# Editing a minibinder against Pseudomonas homoserine kinase

Target, homoserine kinase from Pseudomonas: MANLHLATREQVLERKTDRGLDWMLSEGRNFLSHLGETQRALLEKSLQEIEDFKPQIMALPRANLHADLFRDNVLFEGTHLTGLIDFYNACSGPMLYDLAIALNDWCSRENGQLDAVRARALLGAYAGLRPFTAAESKLWTTMLRIACVRFWLSRLIAAETFAGQDVLIHDPAEFERRLAERQEAHIALPFAL

Starting design, a 63-residue minibinder: MFTRREFRQLIRIYRNAGRKLGLIFIFFDNDGGNYVIVHPDGTTETITREEYEEIKRKYQARR

Predicted starting complex, target first:
Amino acid sequence: MANLHLATREQVLERKTDRGLDWMLSEGRNFLSHLGETQRALLEKSLQEIEDFKPQIMALPRANLHADLFRDNVLFEGTHLTGLIDFYNACSGPMLYDLAIALNDWCSRENGQLDAVRARALLGAYAGLRPFTAAESKLWTTMLRIACVRFWLSRLIAAETFAGQDVLIHDPAEFERRLAERQEAHIALPFAL
Amino acid sequence: MFTRREFRQLIRIYRNAGRKLGLIFIFFDNDGGNYVIVHPDGTTETITREEYEEIKRKYQARR
């Protein structure tokens, strides 16, 4: 992941993301009336956090992002990484956001809790190639929550759009559980190599 | 959805990265509904959706 961010950073994609912070604020606020009390409170809290920290998030170190680094989008031959697919969401943005997306998918247990061993291994490997800044460390848990909101919202919208249809959709509850867990989770970015 | 200019930029950027890192990248081409593979040597190839799904089945990480 880090090698890819560094290898492409000199040629910045001109494309703005369709699913960035502004999209999350707008669609999240529109979707509040569709939710029950507990879900609404969780989303409102997260949207306020996005609005409060938007300038600082946009000022984090940037690169070209895949912006969808789920395990399903990574190709392996055995244990050997061979490629990446599904660049539908590719954009320029904070490198920490790609890492948050990956960590939420690769390092979450079924109940939404982070697997601390896997999470520290992923973060350590990334830090070995690109050390984190103080600003990134300060915003790390915020970024984890933002990544949860992004995919929770897209799954909620899909679930409504395709309600009662024979269409395979991903369960919104997966990211709801992850977002809820990330309210209390404490995992720090490593400072040293 | 990428414009034609954005799609060309995407291919150019990741072709250079693919050579450097030895990685394959696969992109969806809006114009024909086909997929483009960028090989580690920098060559490109158009494949069908069926070929793309076969590659995914063979090489995706297990869950």

At the starting site, the binder's first helix lay against the target's Leu4, Thr8 and the loop from Gln11 to Arg15. Its first strand paired with the target's backbone at Thr82 and Leu84, near Phe87 and Tyr88, while its C-terminal tail ran from Glu77 toward Arg71. All structures and outcomes here were predicted computationally, without experimental testing. Each trial edited the best binder so far, called the baseline, and was compared with it.

## 1. Binder positions 21, 23 and 27

Lysine in place of Leu21, phenylalanine in place of Leu23 and serine in place of Phe27 were together predicted to impair binding. The original side chains had lain against the target's Asn3 and Leu4, Leu81 to Gly83, and Phe87, respectively. The variant could not be placed reliably, so a loss of nonpolar contact at positions 21 and 27 is only a possible explanation.

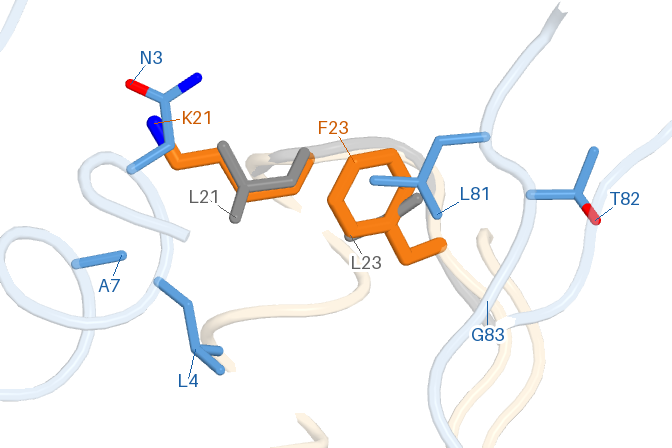
Phenylalanine in place of Leu23 and lysine in place of Leu21 near the target's Leu4, Leu81 and Thr82, with old side chains gray, new ones orange and target residues blue. Each close-up shows one of several predicted models, with close polar atoms joined by dashes; the description keeps to bonds found in a majority of the models.

## 2. Binder positions 9, 12 and 13

With phenylalanine in place of Gln9, asparagine in place of Arg12 and tyrosine in place of Ile13, predicted affinity was essentially unchanged. Tyr13 added hydrogen bonds to the target's Thr8 and Asn64, but Phe9 could not make glutamine's bonds to the backbone of Val12 and Glu14. The binder's Arg5 also lost its salt bridge, while Glu6 gained one. Gains and losses may have cancelled, and the baseline stood.

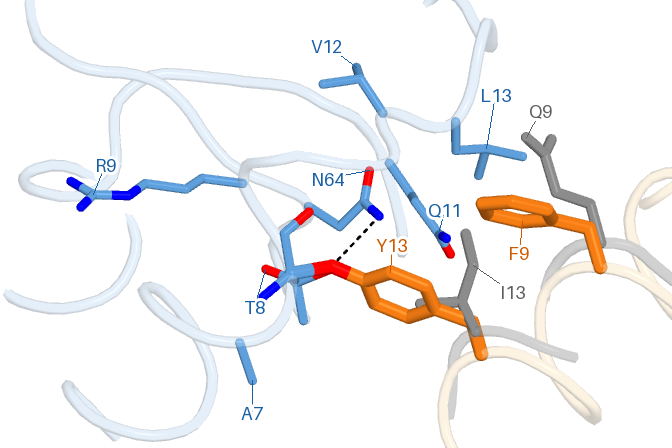
Tyrosine in place of Ile13 and phenylalanine in place of Gln9, with the target's Thr8, Leu13 and Asn64.

## 3. Binder positions 2, 17 and 27

Alanine in place of Phe2, isoleucine in place of Ala17 and isoleucine in place of Phe27 were predicted to destabilize the complex severely. Phe2 had rested on the target's Arg15, Phe87 and Tyr88, and Ala17 had just grazed its Leu4, Ala7 and Thr8. No dependable structure emerged to distinguish lost aromatic packing from crowding at position 17.

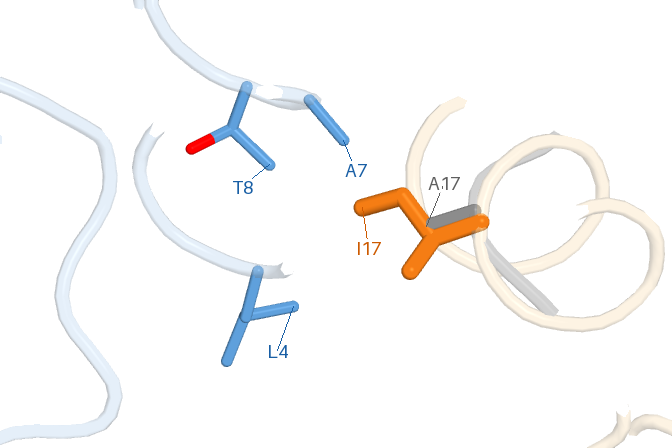
Isoleucine in place of Ala17, facing the target's Leu4, Ala7 and Thr8.

## 4. Binder position 63

Tyrosine in place of Arg63 had a neutral predicted effect and was not kept. The terminal arginine had formed salt bridges with the target's Asp72 and Asp105, but sat near the like charge of Arg71. Tyrosine retained only the packing on Arg71, so relief from repulsion may have offset the lost attraction.

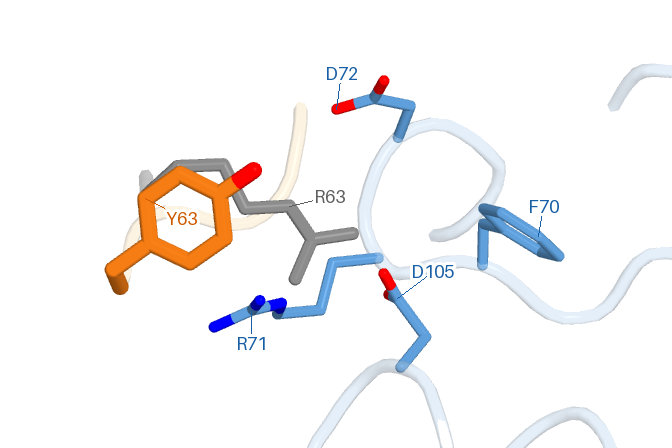
Tyrosine in place of Arg63, near the target's Arg71, Asp72 and Asp105.

## 5. Binder position 24

Phenylalanine in place of Ile24 was predicted to improve binding and entered the baseline. This strand residue kept its backbone hydrogen bonds to the target's Thr82 and Leu84, and now also packed against Leu75, Thr82 and Gly83. Because glycine has no side chain, it probably left room for a broad ring that could cover surface isoleucine had missed.

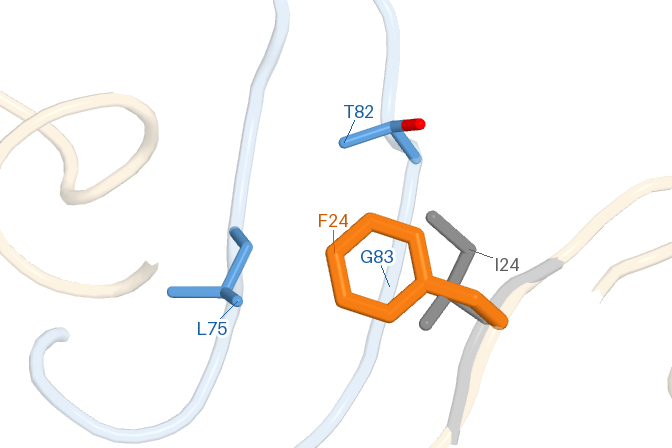
Phenylalanine in place of Ile24, with the target's Leu75, Thr82 and Gly83.

## 6. Binder positions 2, 27 and 59

A variant with serine in place of Phe2, leucine in place of Phe27 and phenylalanine in place of Tyr59 came out far behind in the prediction. Its position on the target was uncertain. Position 59, which had covered the target's Leu75 to Glu77 and Thr82, lost only a hydroxyl. As in trial 3, removing the rings beside the target's Phe87 was a plausible cause.

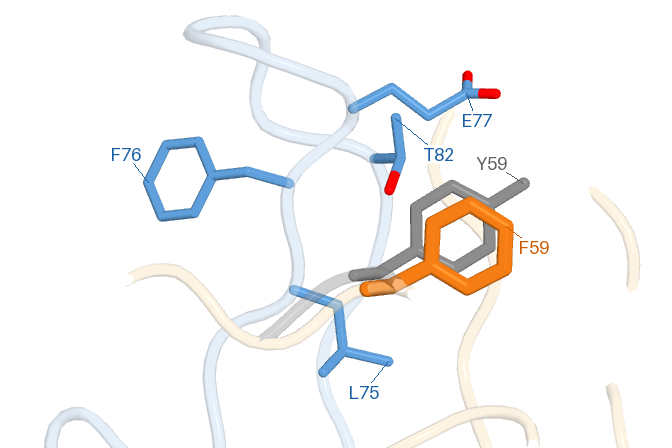
Phenylalanine in place of Tyr59, beside the target's Leu75, Phe76, Glu77 and Thr82.

## 7. Binder positions 13, 25 and 28

For phenylalanine in place of Ile13, isoleucine in place of Phe25 and leucine in place of Phe28, predicted affinity was much lower, and no binding mode was clear. Phe25 had bridged the target's Leu4, Leu84 and Phe87, and Phe28 had met its Tyr88. A ring at position 13 had been accommodated in trial 2, which casts more suspicion on the smaller strand residues.

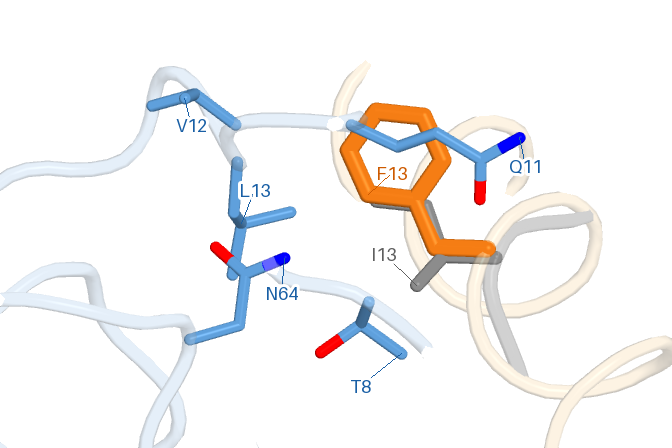
Phenylalanine in place of Ile13, among the target's Thr8, Gln11 and Leu13.

## 8. Binder positions 27 and 60

Methionine in place of Phe27 and proline in place of Gln60 were predicted to stabilize the complex, and both were carried forward. Met27 still packed on the target's Phe87, so that contact did not require a ring. Pro60 gave up glutamine's hydrogen bond to the target's Asp72 and took over Tyr59's backbone bond to Phe76. The binder's Ile26 also gained a backbone bond to the target's Asp86. Proline may have steadied the tail, although neither edit was tested alone.

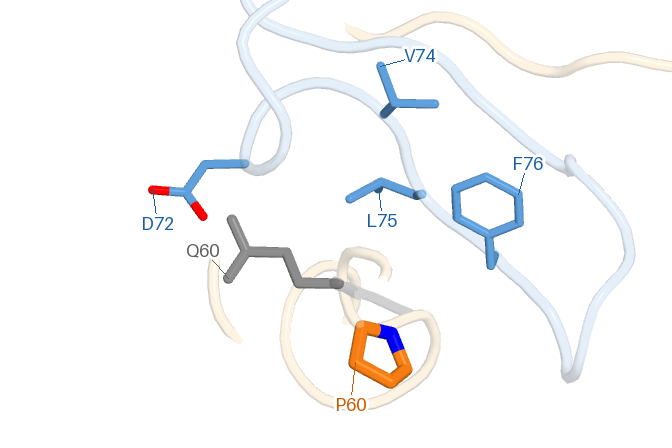
Proline in place of Gln60, near the target's Asp72, Leu75 and Phe76.

## 9. Binder positions 6, 61 and 62

The predicted effect of glutamine in place of Glu6, serine in place of Ala61 and alanine in place of Arg62 was positive, and this variant became the baseline. Gln6 stayed against the target's Arg15 and added a hydrogen bond to the backbone of Glu14, while Ser61 remained on Asp72. Whereas Arg62 had touched the target's Phe76, Ala62 settled against Arg71 and Trp106, a spot that may suit a small, uncharged residue.

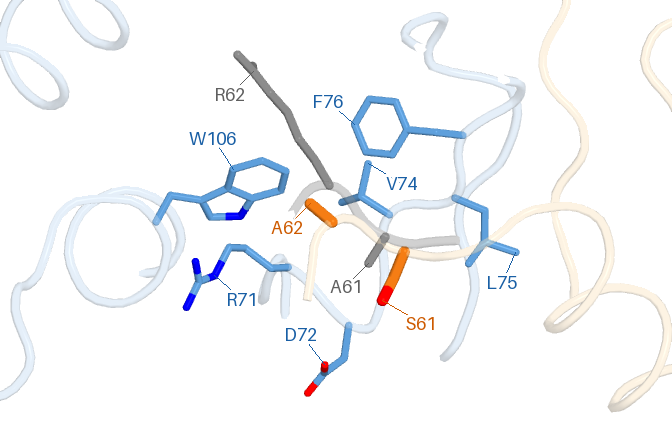
Alanine in place of Arg62 and serine in place of Ala61, with the target's Arg71, Asp72, Phe76 and Trp106.

## 10. Binder positions 1, 28 and 30

Leucine in place of Met1, tyrosine in place of Phe28 and histidine in place of Asn30 left the prediction about level and were not adopted. Leu1 lost a backbone hydrogen bond to the target's Asp18, Tyr28 preserved the packing on Tyr88, and position 30 made no lasting contact with either side chain.

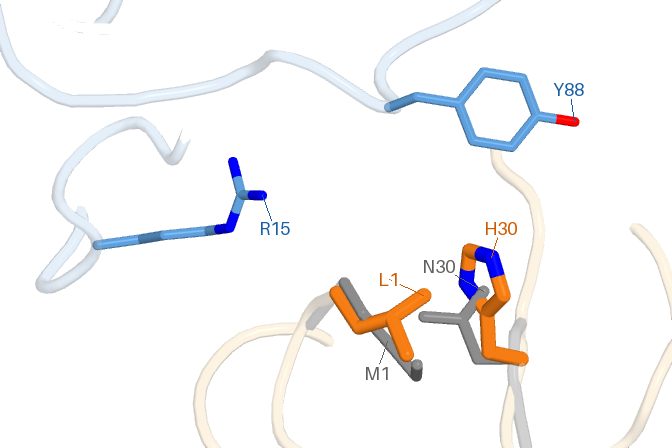
Leucine in place of Met1 and histidine in place of Asn30, with the target's Arg15 and Tyr88.

## 11. Binder positions 13 and 63

Valine in place of Ile13 and lysine in place of Arg63 lowered predicted affinity. Val13 still met the target's Thr8, Gln11 and Leu13, though with a shorter side chain. Lys63 exchanged arginine's salt bridges for a backbone hydrogen bond to the target's Arg71. Losing those bridges had been tolerated in trial 4, so looser helix packing or lysine's retained positive charge may have mattered.

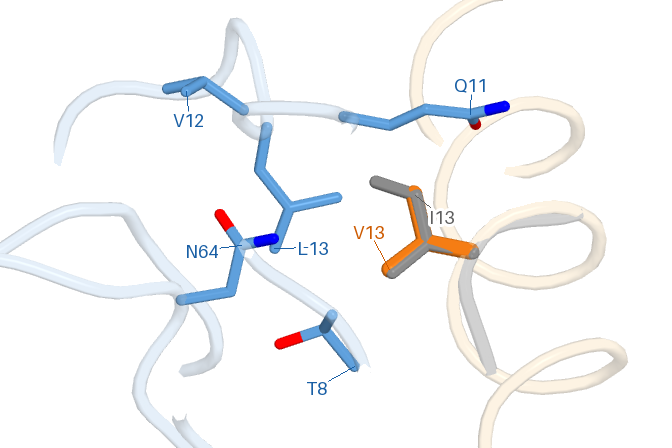
Valine in place of Ile13, with the target's Thr8, Gln11 and Leu13.

## 12. Binder positions 6, 25 and 56

Isoleucine in place of Gln6, aspartate in place of Phe25 and glutamate in place of Lys56 were predicted to impair binding greatly. No trustworthy complex was obtained. Isoleucine lacks the amide with which Gln6 could bond to the target's Glu14. Positions 25 and 56 had faced nonpolar target residues, including Leu84 and Ile85, where burying a carboxylate would probably be costly.

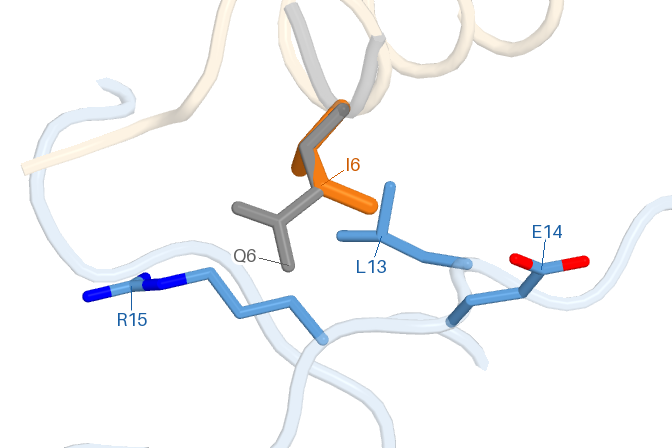
Isoleucine in place of Gln6, beside the target's Leu13, Glu14 and Arg15.

## 13. Binder positions 25, 59 and 61

With valine in place of Phe25, leucine in place of Tyr59 and threonine in place of Ser61, the predicted effect was strongly negative and the binder's placement unresolved. The edits removed rings from the target's Leu4, Leu84 and Phe87 patch and from beside its Phe76, and added a branch near Asp72. Their separate costs could not be determined.

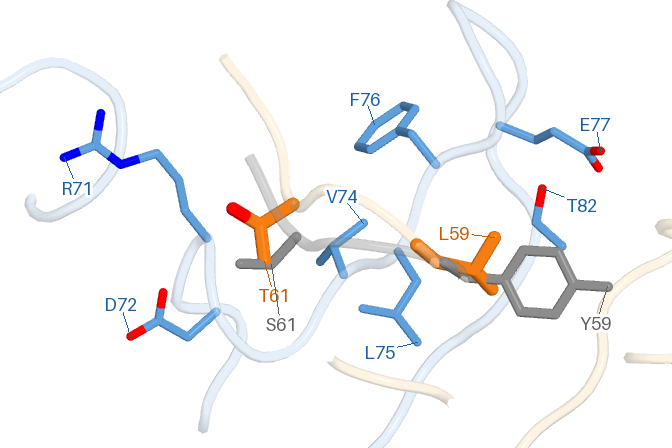
Threonine in place of Ser61 and leucine in place of Tyr59, near the target's Asp72, Phe76 and Glu77.

## 14. Binder positions 11, 18 and 56

A design with valine in place of Ile11, alanine in place of Gly18 and leucine in place of Lys56 came out ahead in the prediction and replaced the baseline. From the second helix, Leu56 reached both Leu75 and Ile85 of the target, where lysine had met only Ile85. A nonpolar side chain plausibly suited that surface better. Val11 and Ala18 made no persistent target contact, but alanine favors helices more than glycine does and may have helped indirectly.

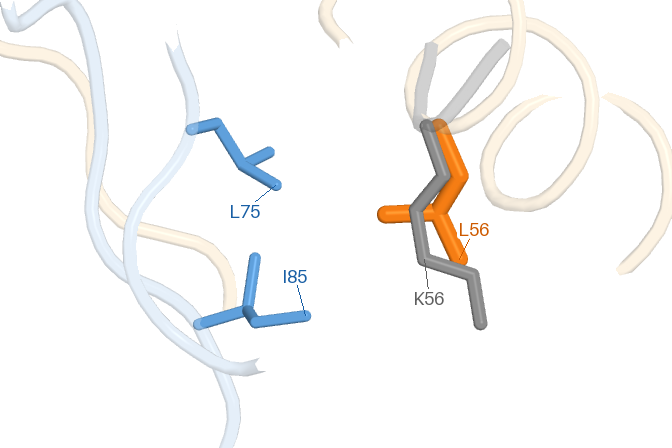
Leucine in place of Lys56, with the target's Leu75 and Ile85.

## 15. Binder positions 10, 62 and 63

Isoleucine in place of Leu10, tryptophan in place of Ala62 and tyrosine in place of Arg63 were predicted to destabilize the complex substantially. Ile10 kept contact with the target's Phe87 but lost Leu13. Trp62 reached Thr79 but forfeited alanine's backbone hydrogen bonds to the target's Arg71 and Val74, suggesting that its bulk displaced the tail. Tyr63, neutral alone on an earlier baseline, bonded to the target's Asp72 and was the less likely cause.

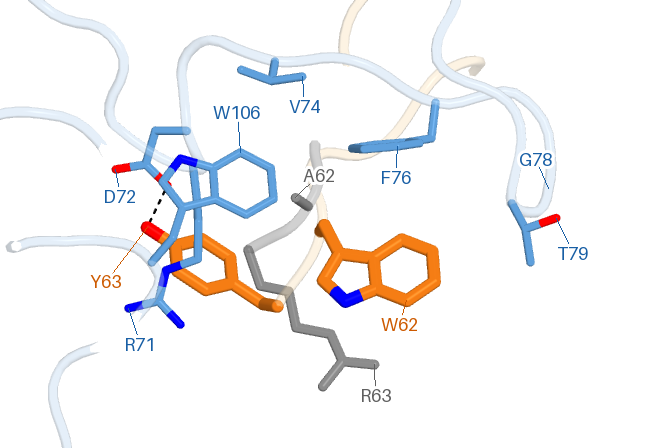
Tryptophan in place of Ala62 and tyrosine in place of Arg63, with the target's Arg71, Asp72, Val74 and Trp106.

## 16. Binder positions 12, 25 and 56

Predicted affinity fell sharply with isoleucine in place of Arg12, leucine in place of Phe25 and alanine in place of Leu56. Position 12 remained peripheral. Leu25 still touched the target's Leu84 and Phe87 but no longer reached Leu4, and Ala56 lost both Leu75 and Ile85. Both smaller side chains probably left nonpolar surface poorly covered.

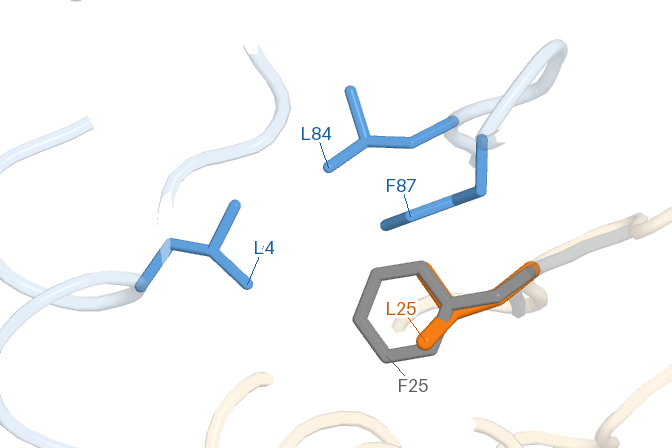
Leucine in place of Phe25, facing the target's Leu4, Leu84 and Phe87.

## 17. Binder position 28

Tyrosine in place of Phe28 made no appreciable difference to predicted binding, so phenylalanine stayed. Either ring packed on the target's Tyr88, and the added hydroxyl apparently found no useful partner.

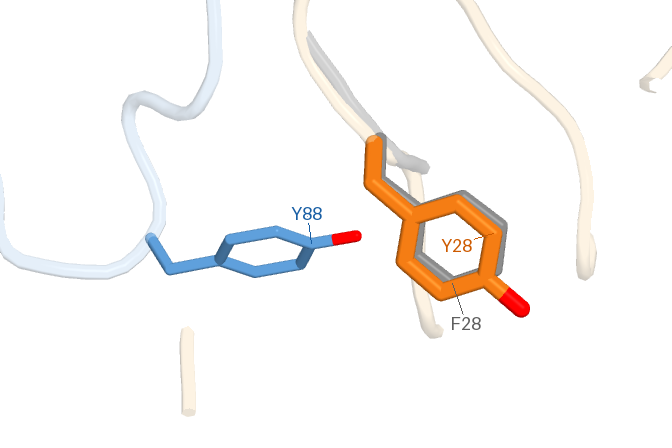
Tyrosine in place of Phe28, next to the target's Tyr88.

## 18. Binder positions 6, 12 and 14

The variant with valine in place of Gln6, lysine in place of Arg12 and aspartate in place of Tyr14 came out far behind in the prediction. Positions 6 and 12 kept their contacts. Asp14 retained the target's Phe87 but lost Leu4 and Thr8, and the binder's Phe25 also parted from Leu4. A short, charged side chain probably disrupted this largely nonpolar cluster.

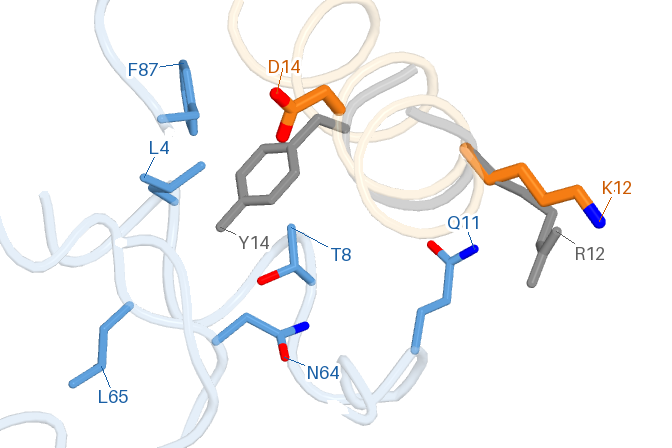
Aspartate in place of Tyr14 and lysine in place of Arg12, with the target's Leu4, Thr8, Gln11 and Phe87.

## The final design and the target's preferences

The best design overall came from trial 14 and included the edits of trials 5, 8 and 9. Its interface was modelled with confidence, and its predicted binding was far better than that of the starting design.

Final design: MFTRRQFRQLVRIYRNAARKLGLFFIMFDNDGGNYVIVHPDGTTETITREEYEEILRKYPSAR

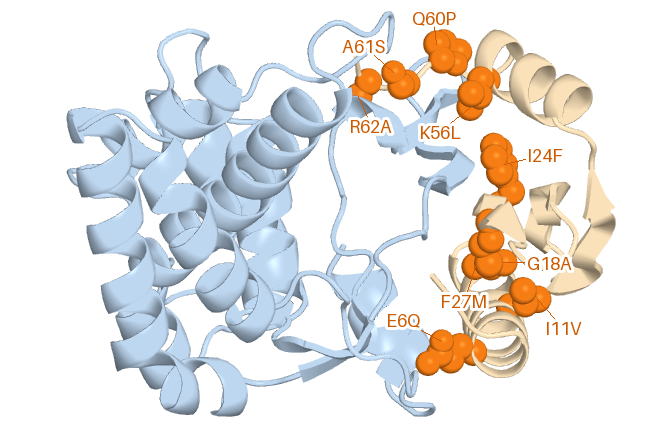
The whole final complex, with the target pale blue, the binder pale orange and side chains that differ from the start as orange spheres.

The predictions favored a binder strand paired with the target's backbone at Thr82 and Leu84 and flanked by large nonpolar side chains. Phe24, over the target's Leu75 and Gly83, was the only gain traced to a single edit. The binder's Phe25 and Tyr14 covered the target's Leu4 and Phe87, and every variant that replaced either fared much worse, though always with other edits present. Favored designs also kept Phe2 near the target's Tyr88 and Ile13 near its Thr8, and placed Met27 on Phe87 and Leu56 on Leu75 and Ile85.

In the tail, the predictions favored Tyr59, Pro60 and a small residue at position 62, whose backbone could bond to the target's Arg71 and Val74. Positions 28 and 63 tolerated tyrosine. The changes to avoid, judging from combined edits, were acidic residues against the nonpolar patches, smaller side chains at positions 2, 14, 25 and 56, and bulk at position 62.